# Mutations at the interface of an antibody Fv with SepF

The starting design is an antibody Fv modelled against the cell division protein SepF. Its heavy chain meets a strand and neighbouring loops, while its light chain lies mainly along a helical surface. All structures and changes in binding described here come from computation, not measurement.

Target sequence: MAMKDIMGKFKSGDEYVEIDMEEEKGDKRLLVEVERLDNYADSDRLQRKVREGSILLVKIKELKAKDMEELKRAVEKLRKTCLAINGDIAGMGEDWLIMTPPSAKVHREEQSN

Starting design: VH: QVQLVQSGAEVKKPGASVKVSCKASGYDFTLNNYHWVRQAPGQGLEWIGKIFPFNLEKHFNQKFEDRATLTVDRSTSTVYMELSSLRSEDTAVYYCAKSDFIGMDYWGQGTTVTVSS VL: DIQMTQSPSSLSASVGDRVTITCRTSGNVGNLLAWYQQKPGKAPKLLIYNVKYLMDAVPSRFSGSGSGTDYTLTISSLQPEDFATYYCQHRDSESVTFGGGTKVEIK

A model of the two together, with the target as the first chain:
């Protein structure tokens, strides 16, 4: 199955199932959230989510076409956040970013070991 | 440093197939798209298609969709382009190129494919 | 489908000349317009992305401009190493189109 089909079906992080009567502290699984960066202000939400421990798949296609300078400013802000929390950030194809909290890392040959 | 090294020159007869390899050196192989672009003698650049090794998503120039096949080998960081049913007009230099959200920033050295009877 | 028409197809110029190359598109390509330089026997090299942003190490004598359907690559003072063929390019998520090229030759 092509990743385009899978990623195109993801929504923002608002789609997860509510934890019944149990505390959220008992769920230790990492969240993977599909997000958008459509303007500079979206970077505030993305910073918050990665600080809270989510892996983010961030669509940049529309902002890239609209305003490359704004995209560069936003990505630099996000890069600084990811570095500051010892997380990671990388481009993913031509239209996406991946951002990770400190508990995860983008695999690279020189850093994978 | 990203580097793309392509396989050597090929001489083929009409009707045959050719498979050109493009080995990426460095990291982030699966996080980049790889394009194939050809250039016939004295002509401009012609895009063939692209593949994203992360999820194997492919897109083709409609002209080549029926004859071109793009594959990857993640273990060797290598992209392959196979063109079938070769004709003399397929004689060209075939380039691979790596791309991200900026553009096609790294290119292979090119592979000359000559189709003659 | 976007068609890309470069003009002129070739030009002759002297070192120090200001050179202007145009790329006209059949529809609005927005800011997804790039310029490549190719010297004989070599692979193309990305010069400018998103209309006007220079790649690292590209001399400041190169500039890009334009919007909608009309785009321009300018070399403000041509140098010997700038004699090459230049291609505009549009790409989206699913396709890539190159212009026909403009060959810049020494006068």
């Amino acid at each position: 199955m092509a990743m385009k089909d899978i990623m195109g079906k993801f929504k923002s992080g608002d789609e997860y199932v509510e934890i019944d009567m149990e505390e959220e502290k008992g769920d230790k699984r990492l969240l993977v959230e599909v997000e958008r960066l459509d303007n500079y202000a979206d970077s505030d939400r993305l910073q918050r989510k990665v600080r809270e421990g989510s892996i983010l798949l961030v669509k940049i296609k529309e902002l890239k076409a609209k305003d490359m300078e704004e995209l560069k400013r936003a990505v630099e802000k996000l890069r600084k956040t990811c570095l500051a929390i010892n997380g990671d950030i990388a481009g993913m194809g031509e239209d996406w970013l991946i951002m990770t909290p400190p508990s995860a890392k983008v695999h690279r040959e020189e850093q994978s070991n | 440093q990203v580097q793309l090294v392509q396989s050597g020159a090929e001489v083929k007869k009409p009707g045959a197939s050719v498979k050109v390899s493009c080995k990426a050196s460095g990291y982030d192989f699966t996080l980049n798209n790889y394009h194939w672009v050809r250039q016939a003698p004295g002509q401009g650049l012609e895009w063939i298609g692209k593949i994203f090794p992360f999820n194997l998503e492919k897109h083709f120039n409609q002209k080549f969709e029926d004859r071109a096949t793009l594959t990857v080998d993640r273990s060797t960081s290598t992209v392959y382009m196979e063109l079938s049913s070769l004709r003399s007009e397929d004689t060209a230099v075939y380039y691979c190129a790596k791309s991200d959200f900026i553009g096609m920033d790294y290119w292979g050295q090119g592979t000359t494919v000559t189709v003659s009877s | 489908d976007i068609q890309m028409t470069q003009s002129p197809s070739s030009l002759s110029a002297s070192v120090g000349d200001r050179v202007t190359i145009t790329c006209r598109t059949s529809g609005n390509v927005g800011n997804l317009l790039a310029w490549y330089q190719q010297k004989p026997g070599k692979a193309p090299k990305l010069l400018i992305y998103n209309v006007k942003y220079l790649m690292d190490a590209v001399p400041s004598r190169f500039s890009g401009s334009g919007s909608g359907t009309d785009y321009t690559l300018t070399i403000s003072s041509l140098q010997p190493e700038d004699f090459a063929t230049y291609y505009c390019q549009h790409r989206d998520s699913e396709s890539v189109t190159f212009g026909g090229g403009t060959k810049v030759e020494i006068k």

H: and L: mark the binder's heavy and light chains, numbered sequentially along each; unprefixed residues belong to SepF. The target's Glu94 forms salt bridges with H:Lys50 and L:Arg91 and hydrogen bonds with H:His35 and H:Ser99. Nearby, H:Phe52 and H:Phe54 cover Met92. Each variant is compared with its parent, the best design up to that point.

## The Glu94 loop and its surroundings

With aspartate in place of H:His35 and valine in place of L:Tyr53, predicted binding falls sharply. In the parent, the histidine hydrogen-bonds to Glu94 and the tyrosine lies against Met68. The variant cannot be placed reliably; aspartate may repel Glu94, and valine may be too short.

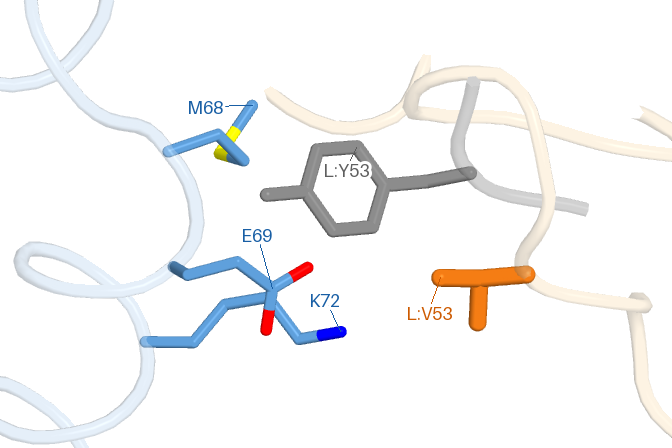
Valine in place of L:Tyr53 near Met68, Glu69 and Lys72, with the old side chain gray, the new orange and target residues blue. These views use one predicted model apiece and draw its polar contacts as dashes; the description keeps to bonds found in a majority of the models.

Glutamate in place of H:Phe52, arginine of H:Ser99, tyrosine of H:Phe101 and serine of L:Asn50 together seem to hurt the modelled binding badly. The original residues touch Met92, Glu94, Ile60 and Lys64, respectively, among others. No dependable arrangement emerges, and no single mutation can be blamed.

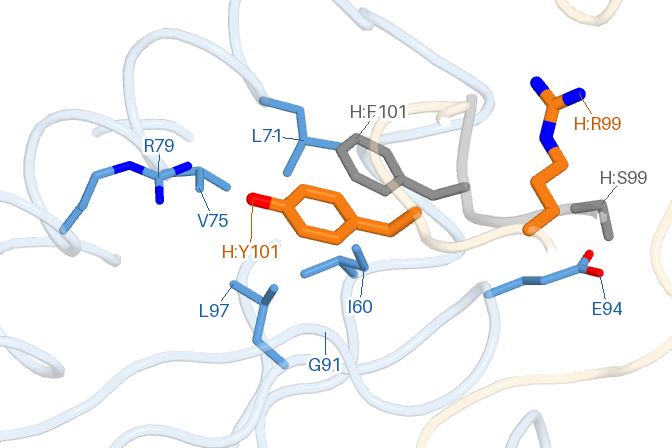
Tyrosine in place of H:Phe101 and arginine in place of H:Ser99, with Ile60, Leu71 and Glu94.

For arginine in place of H:Glu57 and glycine in place of L:Ser93, the predicted result is a large loss. H:Glu57 has no lasting target contact, but the serine hydrogen-bonds to Lys61 and Asp95. Losing its hydroxyl may explain why the variant's position becomes uncertain.

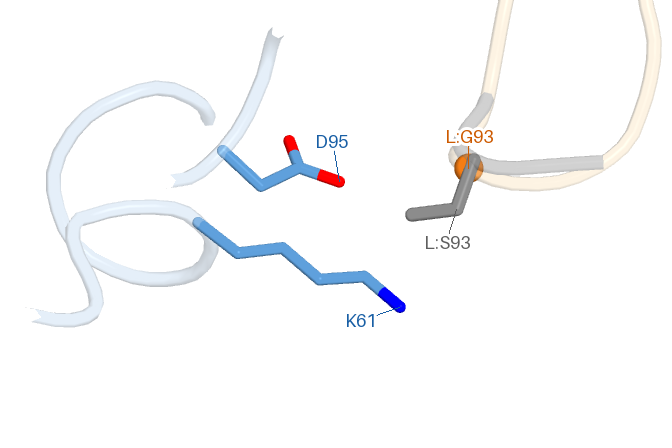
Glycine in place of L:Ser93 near Lys61 and Asp95, overlaid on the parent's pose.

If phenylalanine goes in place of H:Asn33 and glutamate in place of H:Ser99, binding is expected to drop steeply. Both original residues touch Glu94. The complex is poorly defined, perhaps because of crowding and like charge around that carboxylate.

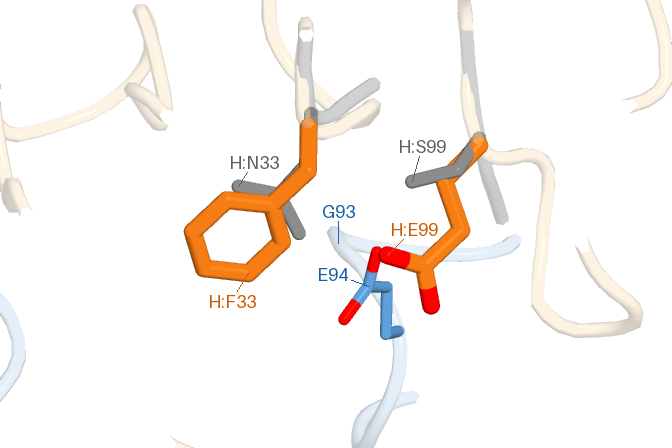
Phenylalanine in place of H:Asn33 and glutamate in place of H:Ser99 near Gly93 and Glu94, overlaid on the parent's pose.

## The helical surface and the Met92 strand

Threonine in place of L:Asn31 seems to hurt predicted binding. Asparagine hydrogen-bonds to the backbone of Ala65 and Lys66, whereas threonine reaches only Ala65, plausibly because it is shorter. Elsewhere, H:Asp28 loses its packing and salt bridge with Arg108.

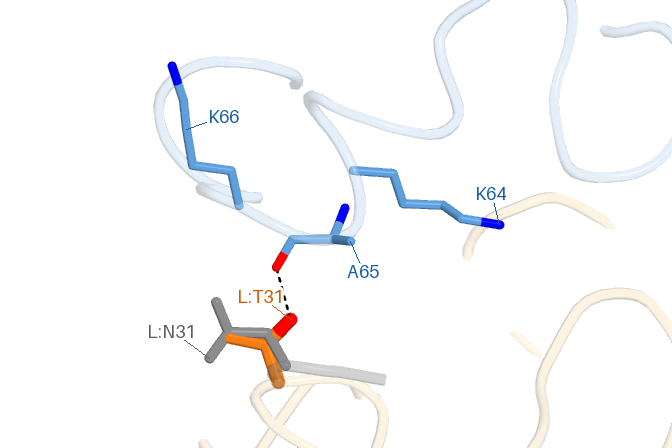
Threonine in place of L:Asn31, with Lys64, Ala65 and Lys66.

With phenylalanine in place of H:Tyr27, H:Glu57 and L:Leu32, and alanine in place of L:Ser93, the computed result is far below the parent. No trustworthy structure results. Alanine cannot make the serine's hydrogen bonds, and a ring may not fit where leucine meets Lys64 and Ala65.

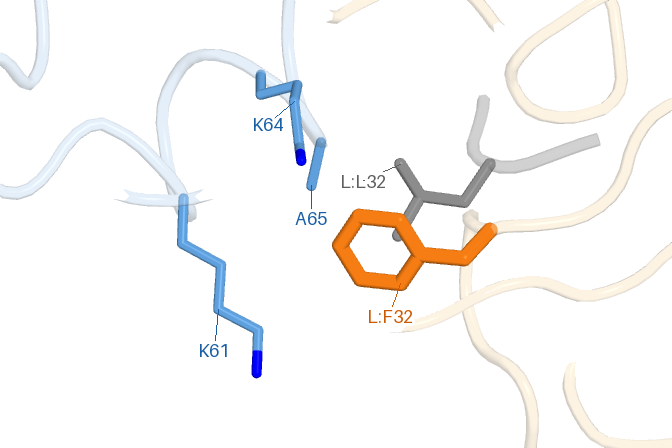
Phenylalanine in place of L:Leu32, with Lys61, Lys64 and Ala65.

If arginine goes in place of H:Lys50, tryptophan of H:Asn55, tyrosine of H:Asp100 and methionine of L:Tyr53, predicted binding goes down greatly. The binding geometry is unresolved. Arginine retains the charge that pairs with Glu94, but it and the two new rings add bulk that may not fit.

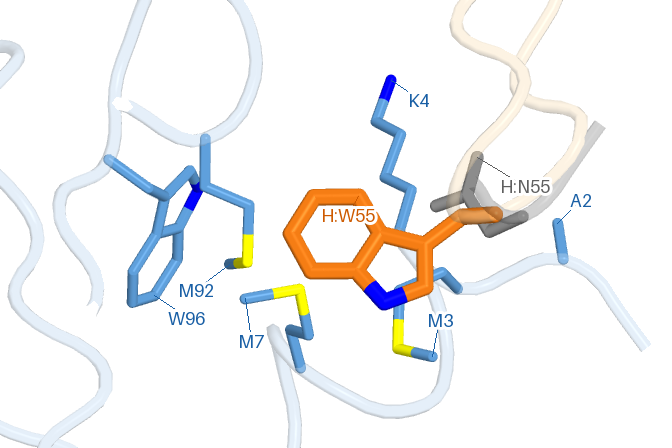
Tryptophan in place of H:Asn55 near Met3, Met92 and Trp96, overlaid on the parent's pose.

Proline in place of H:Gly26, isoleucine of H:Tyr27, phenylalanine of L:Tyr53 and arginine of L:Ser93 seem very damaging to modelled binding. The variant finds no convincing placement. Proline may distort CDR-H1 near Arg108 and Glu109, and arginine may clash with Lys61.

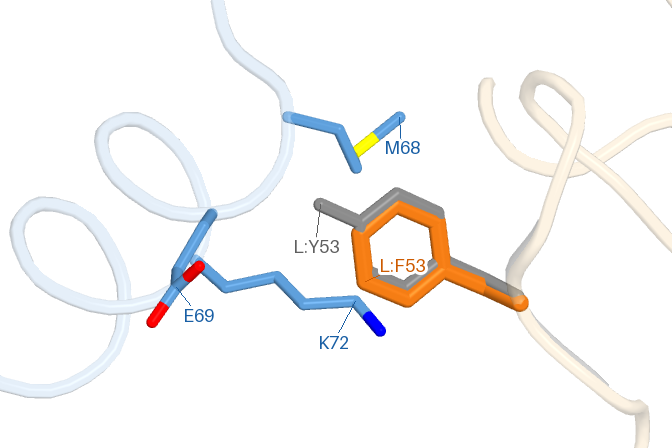
Phenylalanine in place of L:Tyr53 near Met68, Glu69 and Lys72, overlaid on the parent's pose.

Tyrosine in place of H:Phe54 gives a large predicted loss. The phenylalanine rests against Met92, and one added hydroxyl leaves the complex uncertain. A polar tip may be unwelcome here, though the contacts do not establish why.

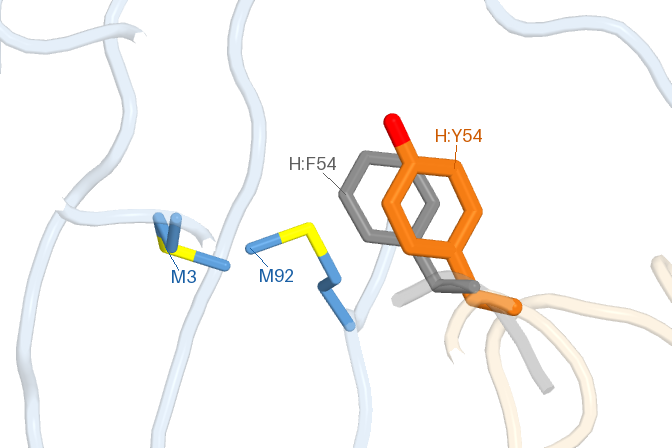
Tyrosine in place of H:Phe54, with Met3 and Met92.

With phenylalanine in place of H:Tyr27 and glutamate in place of L:Asn31, predicted binding goes up. H:Phe27 gives up the contact with Arg108. L:Glu31 makes a backbone-to-backbone hydrogen bond with Ala65, lies along Lys66 and Asp67, and hydrogen-bonds to the Met68 backbone. This wider contact may outweigh repulsion from Asp67, although neither mutation is tested alone. Both pass into the new parent.

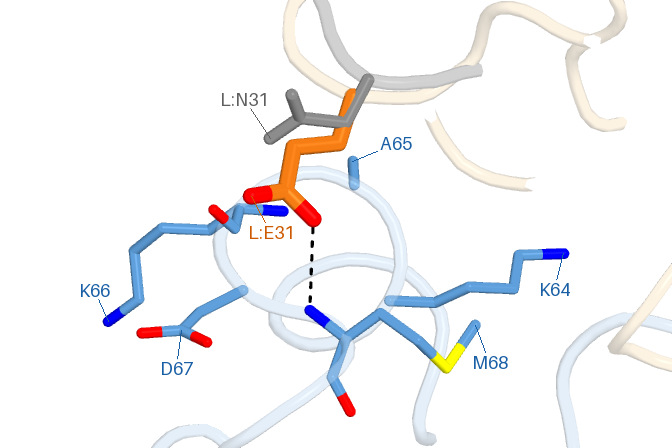
Glutamate in place of L:Asn31, with the stretch from Lys64 to Met68.

## The heavy-chain loops around Glu94

Serine in place of H:Lys50 and glycine in place of H:Ser99 seem to weaken predicted binding severely. Glu94 loses a salt bridge and a hydrogen bond, probably leaving its charge poorly compensated. L:Ser93 also lets go of Asp95, while H:Phe101 gains a contact with Lys64.

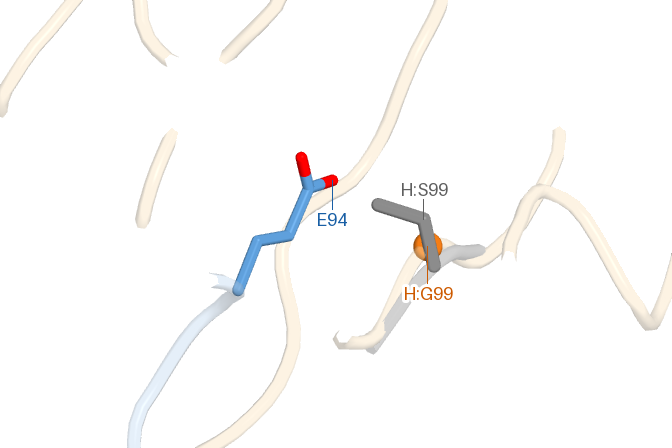
Glycine in place of H:Ser99, with Glu94.

Isoleucine in place of H:Phe101 gives a predicted gain and is carried forward. It keeps the contacts with Ile60 and Glu94 but no longer reaches Leu71, and L:Tyr53 now touches Lys72. The smaller hydrophobic side chain may let the surfaces settle together more easily.

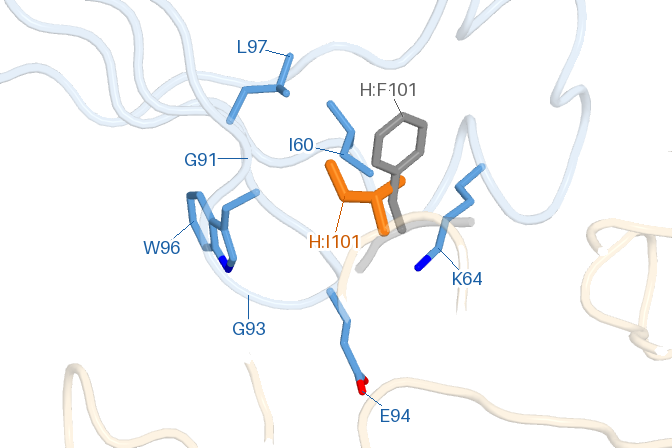
Isoleucine in place of H:Phe101, with Ile60, Glu94 and Leu97.

If phenylalanine goes in place of H:Asp28, methionine of H:Leu31, alanine of H:Asn33 and threonine of L:Ser93, binding is expected to rise. The binder shifts, and H:Phe54 leaves Met92. H:Met31 now touches Met92 while keeping its backbone bond to Gly93, and H:Phe28 lies against Arg108 without aspartate's bond to the Glu109 backbone. Alanine and threonine preserve their predecessors' contacts. The new nonpolar packing may help, but the credit cannot be divided, and all four mutations join the parent.

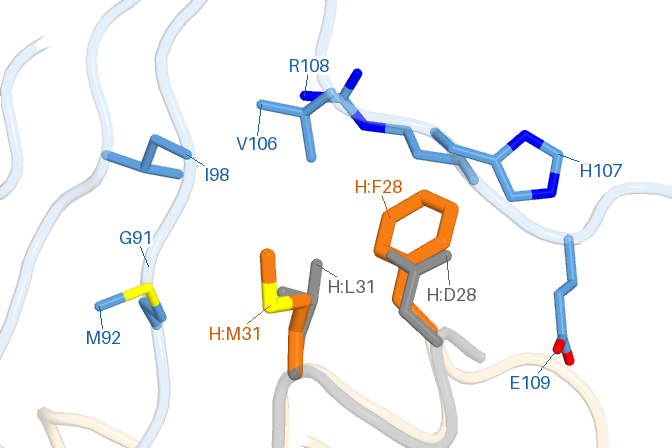
Methionine in place of H:Leu31 and phenylalanine in place of H:Asp28, with Met92, Arg108 and Glu109.

## Contacts across both chains

Tyrosine in place of H:Phe29, methionine of L:Glu31, arginine of L:Leu32 and phenylalanine of L:Tyr49 seem to hurt computed binding greatly. The variant has no well-defined position. Possible causes include a positive charge beside Lys64, loss of the glutamate's polar tip, and removal of the L:Tyr49 hydroxyl that bonds to Lys72.

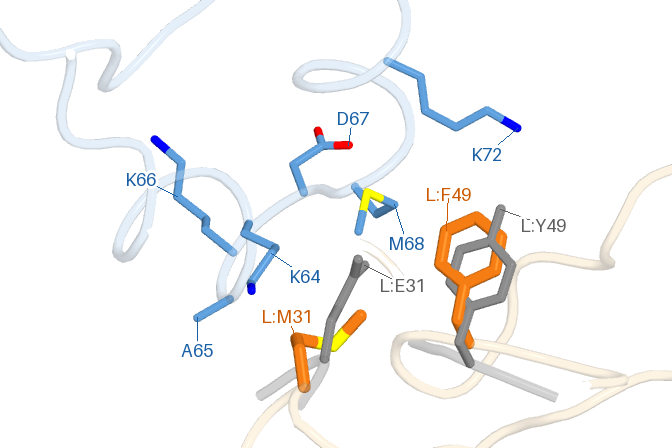
Methionine in place of L:Glu31 and phenylalanine in place of L:Tyr49, with Lys64 to Met68 and Lys72.

For aspartate in place of H:Phe28, lysine of H:Met31, asparagine of L:Glu31 and serine of L:Thr93, the predicted result is a heavy loss. Three of these restore starting residues. The binder shifts, and H:Lys31 adds contacts with Val106 and the His107 backbone. However, H:Asp28 sits near the like-charged Glu109, L:Asn31 does not reach Met68, and L:Tyr49 loses its packing against Lys72, which together may outweigh the additions.

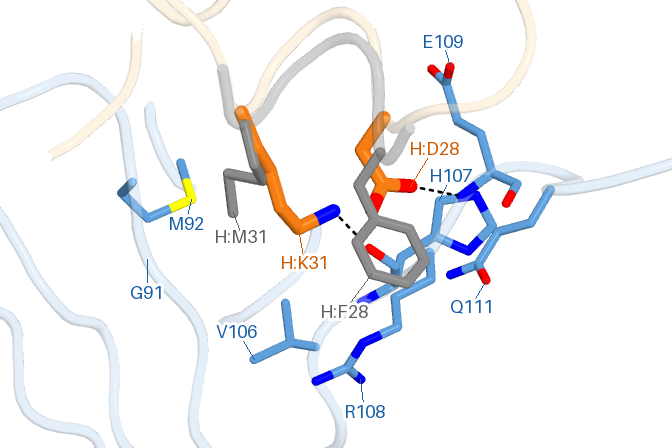
Lysine in place of H:Met31 and aspartate in place of H:Phe28, with Met92, Val106, Arg108 and Glu109.

With asparagine in place of H:Ser99, predicted binding drops sharply. Both residues touch and hydrogen-bond to Glu94, so the contacts do not explain the loss. As every variant that replaces this serine fares badly, its exact size and geometry may matter.

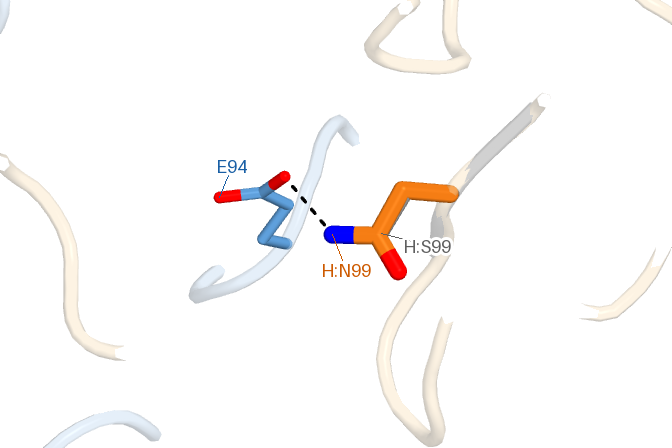
Asparagine in place of H:Ser99 beside Glu94, with the parent overlaid on the variant's pose.

Asparagine in place of H:Asp100 and phenylalanine in place of L:Tyr53 seem to do little to predicted binding, and the parent is retained. Position H:100 only grazes Gly93 and Glu94 in either form. L:Phe53 keeps Met68 and adds Glu69 and Lys72, suggesting that the tyrosine hydroxyl is dispensable.

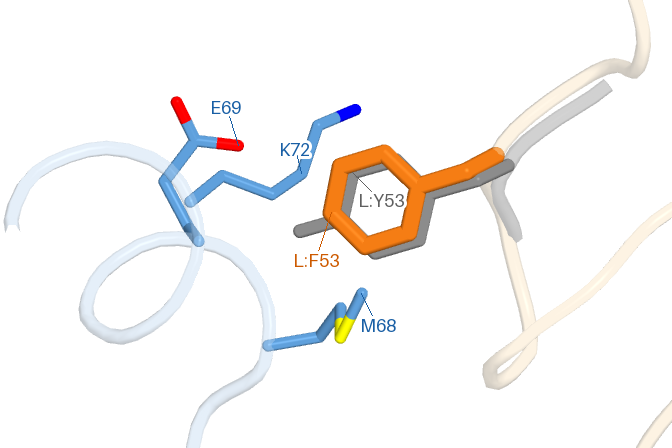
Phenylalanine in place of L:Tyr53, with Met68, Glu69 and Lys72.

For arginine in place of H:Ala33 and tyrosine in place of L:Glu31, the computed outcome is far below the parent. The complex cannot be modelled with any certainty. Arginine may be too large beside Glu94 despite its complementary charge, and tyrosine may not reproduce the glutamate's fit along Ala65 to Met68.

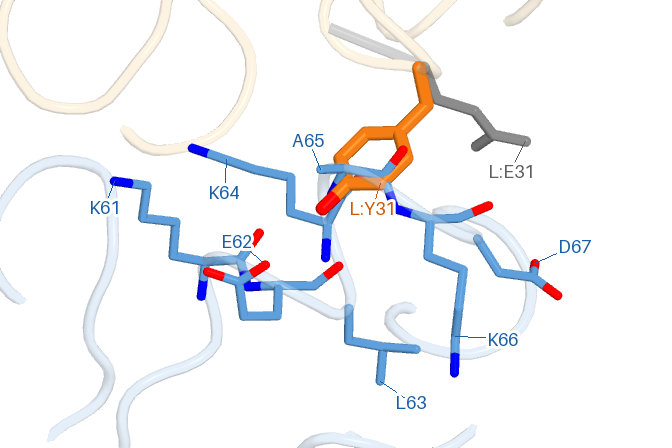
Tyrosine in place of L:Glu31 near Lys64, Ala65, Lys66 and Asp67, overlaid on the parent's pose.

## The interface as a whole

The best design carries H:Phe27, H:Phe28, H:Met31, H:Ala33, H:Ile101, L:Glu31 and L:Thr93. It is modelled with confidence and predicted to bind far better than the starting design.

Final design: VH: QVQLVQSGAEVKKPGASVKVSCKASGFFFTMNAYHWVRQAPGQGLEWIGKIFPFNLEKHFNQKFEDRATLTVDRSTSTVYMELSSLRSEDTAVYYCAKSDIIGMDYWGQGTTVTVSS VL: DIQMTQSPSSLSASVGDRVTITCRTSGNVGELLAWYQQKPGKAPKLLIYNVKYLMDAVPSRFSGSGSGTDYTLTISSLQPEDFATYYCQHRDTESVTFGGGTKVEIK

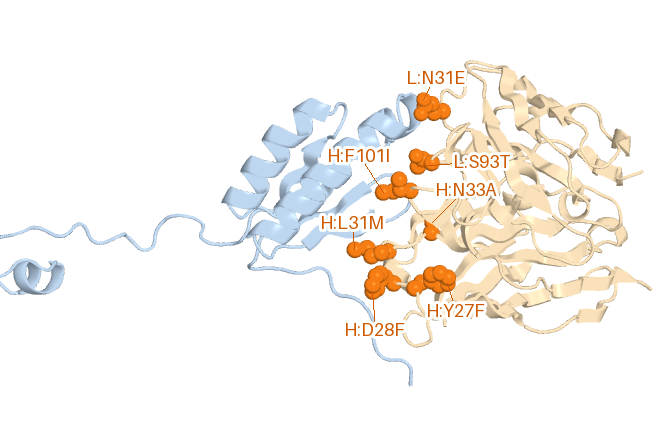
The final complex, with SepF pale blue, the binder pale orange and side chains that differ from the start as orange spheres.

The predictions favor a close polar setting for Glu94, made of H:His35, H:Lys50, H:Ser99 and L:Arg91, with a small residue at H:33. Beside it, they favor hydrophobic side chains: isoleucine at H:101 against Ile60, H:Met31 and H:Phe52 against Met92, and H:Phe28 along Arg108. On the light chain, they favor glutamate at L:31 reaching the Met68 backbone, leucine at L:32, tyrosine at L:49, an aromatic ring at L:53, and a small hydroxyl side chain at L:93 between Lys61 and Asp95.

They disfavor replacing H:Ser99 with asparagine or H:Phe54 with tyrosine, and shortening L:31 to threonine. Added bulk or negative charge around Glu94, and loss of the L:93 hydroxyl, also look best avoided, though that evidence comes from combined mutations.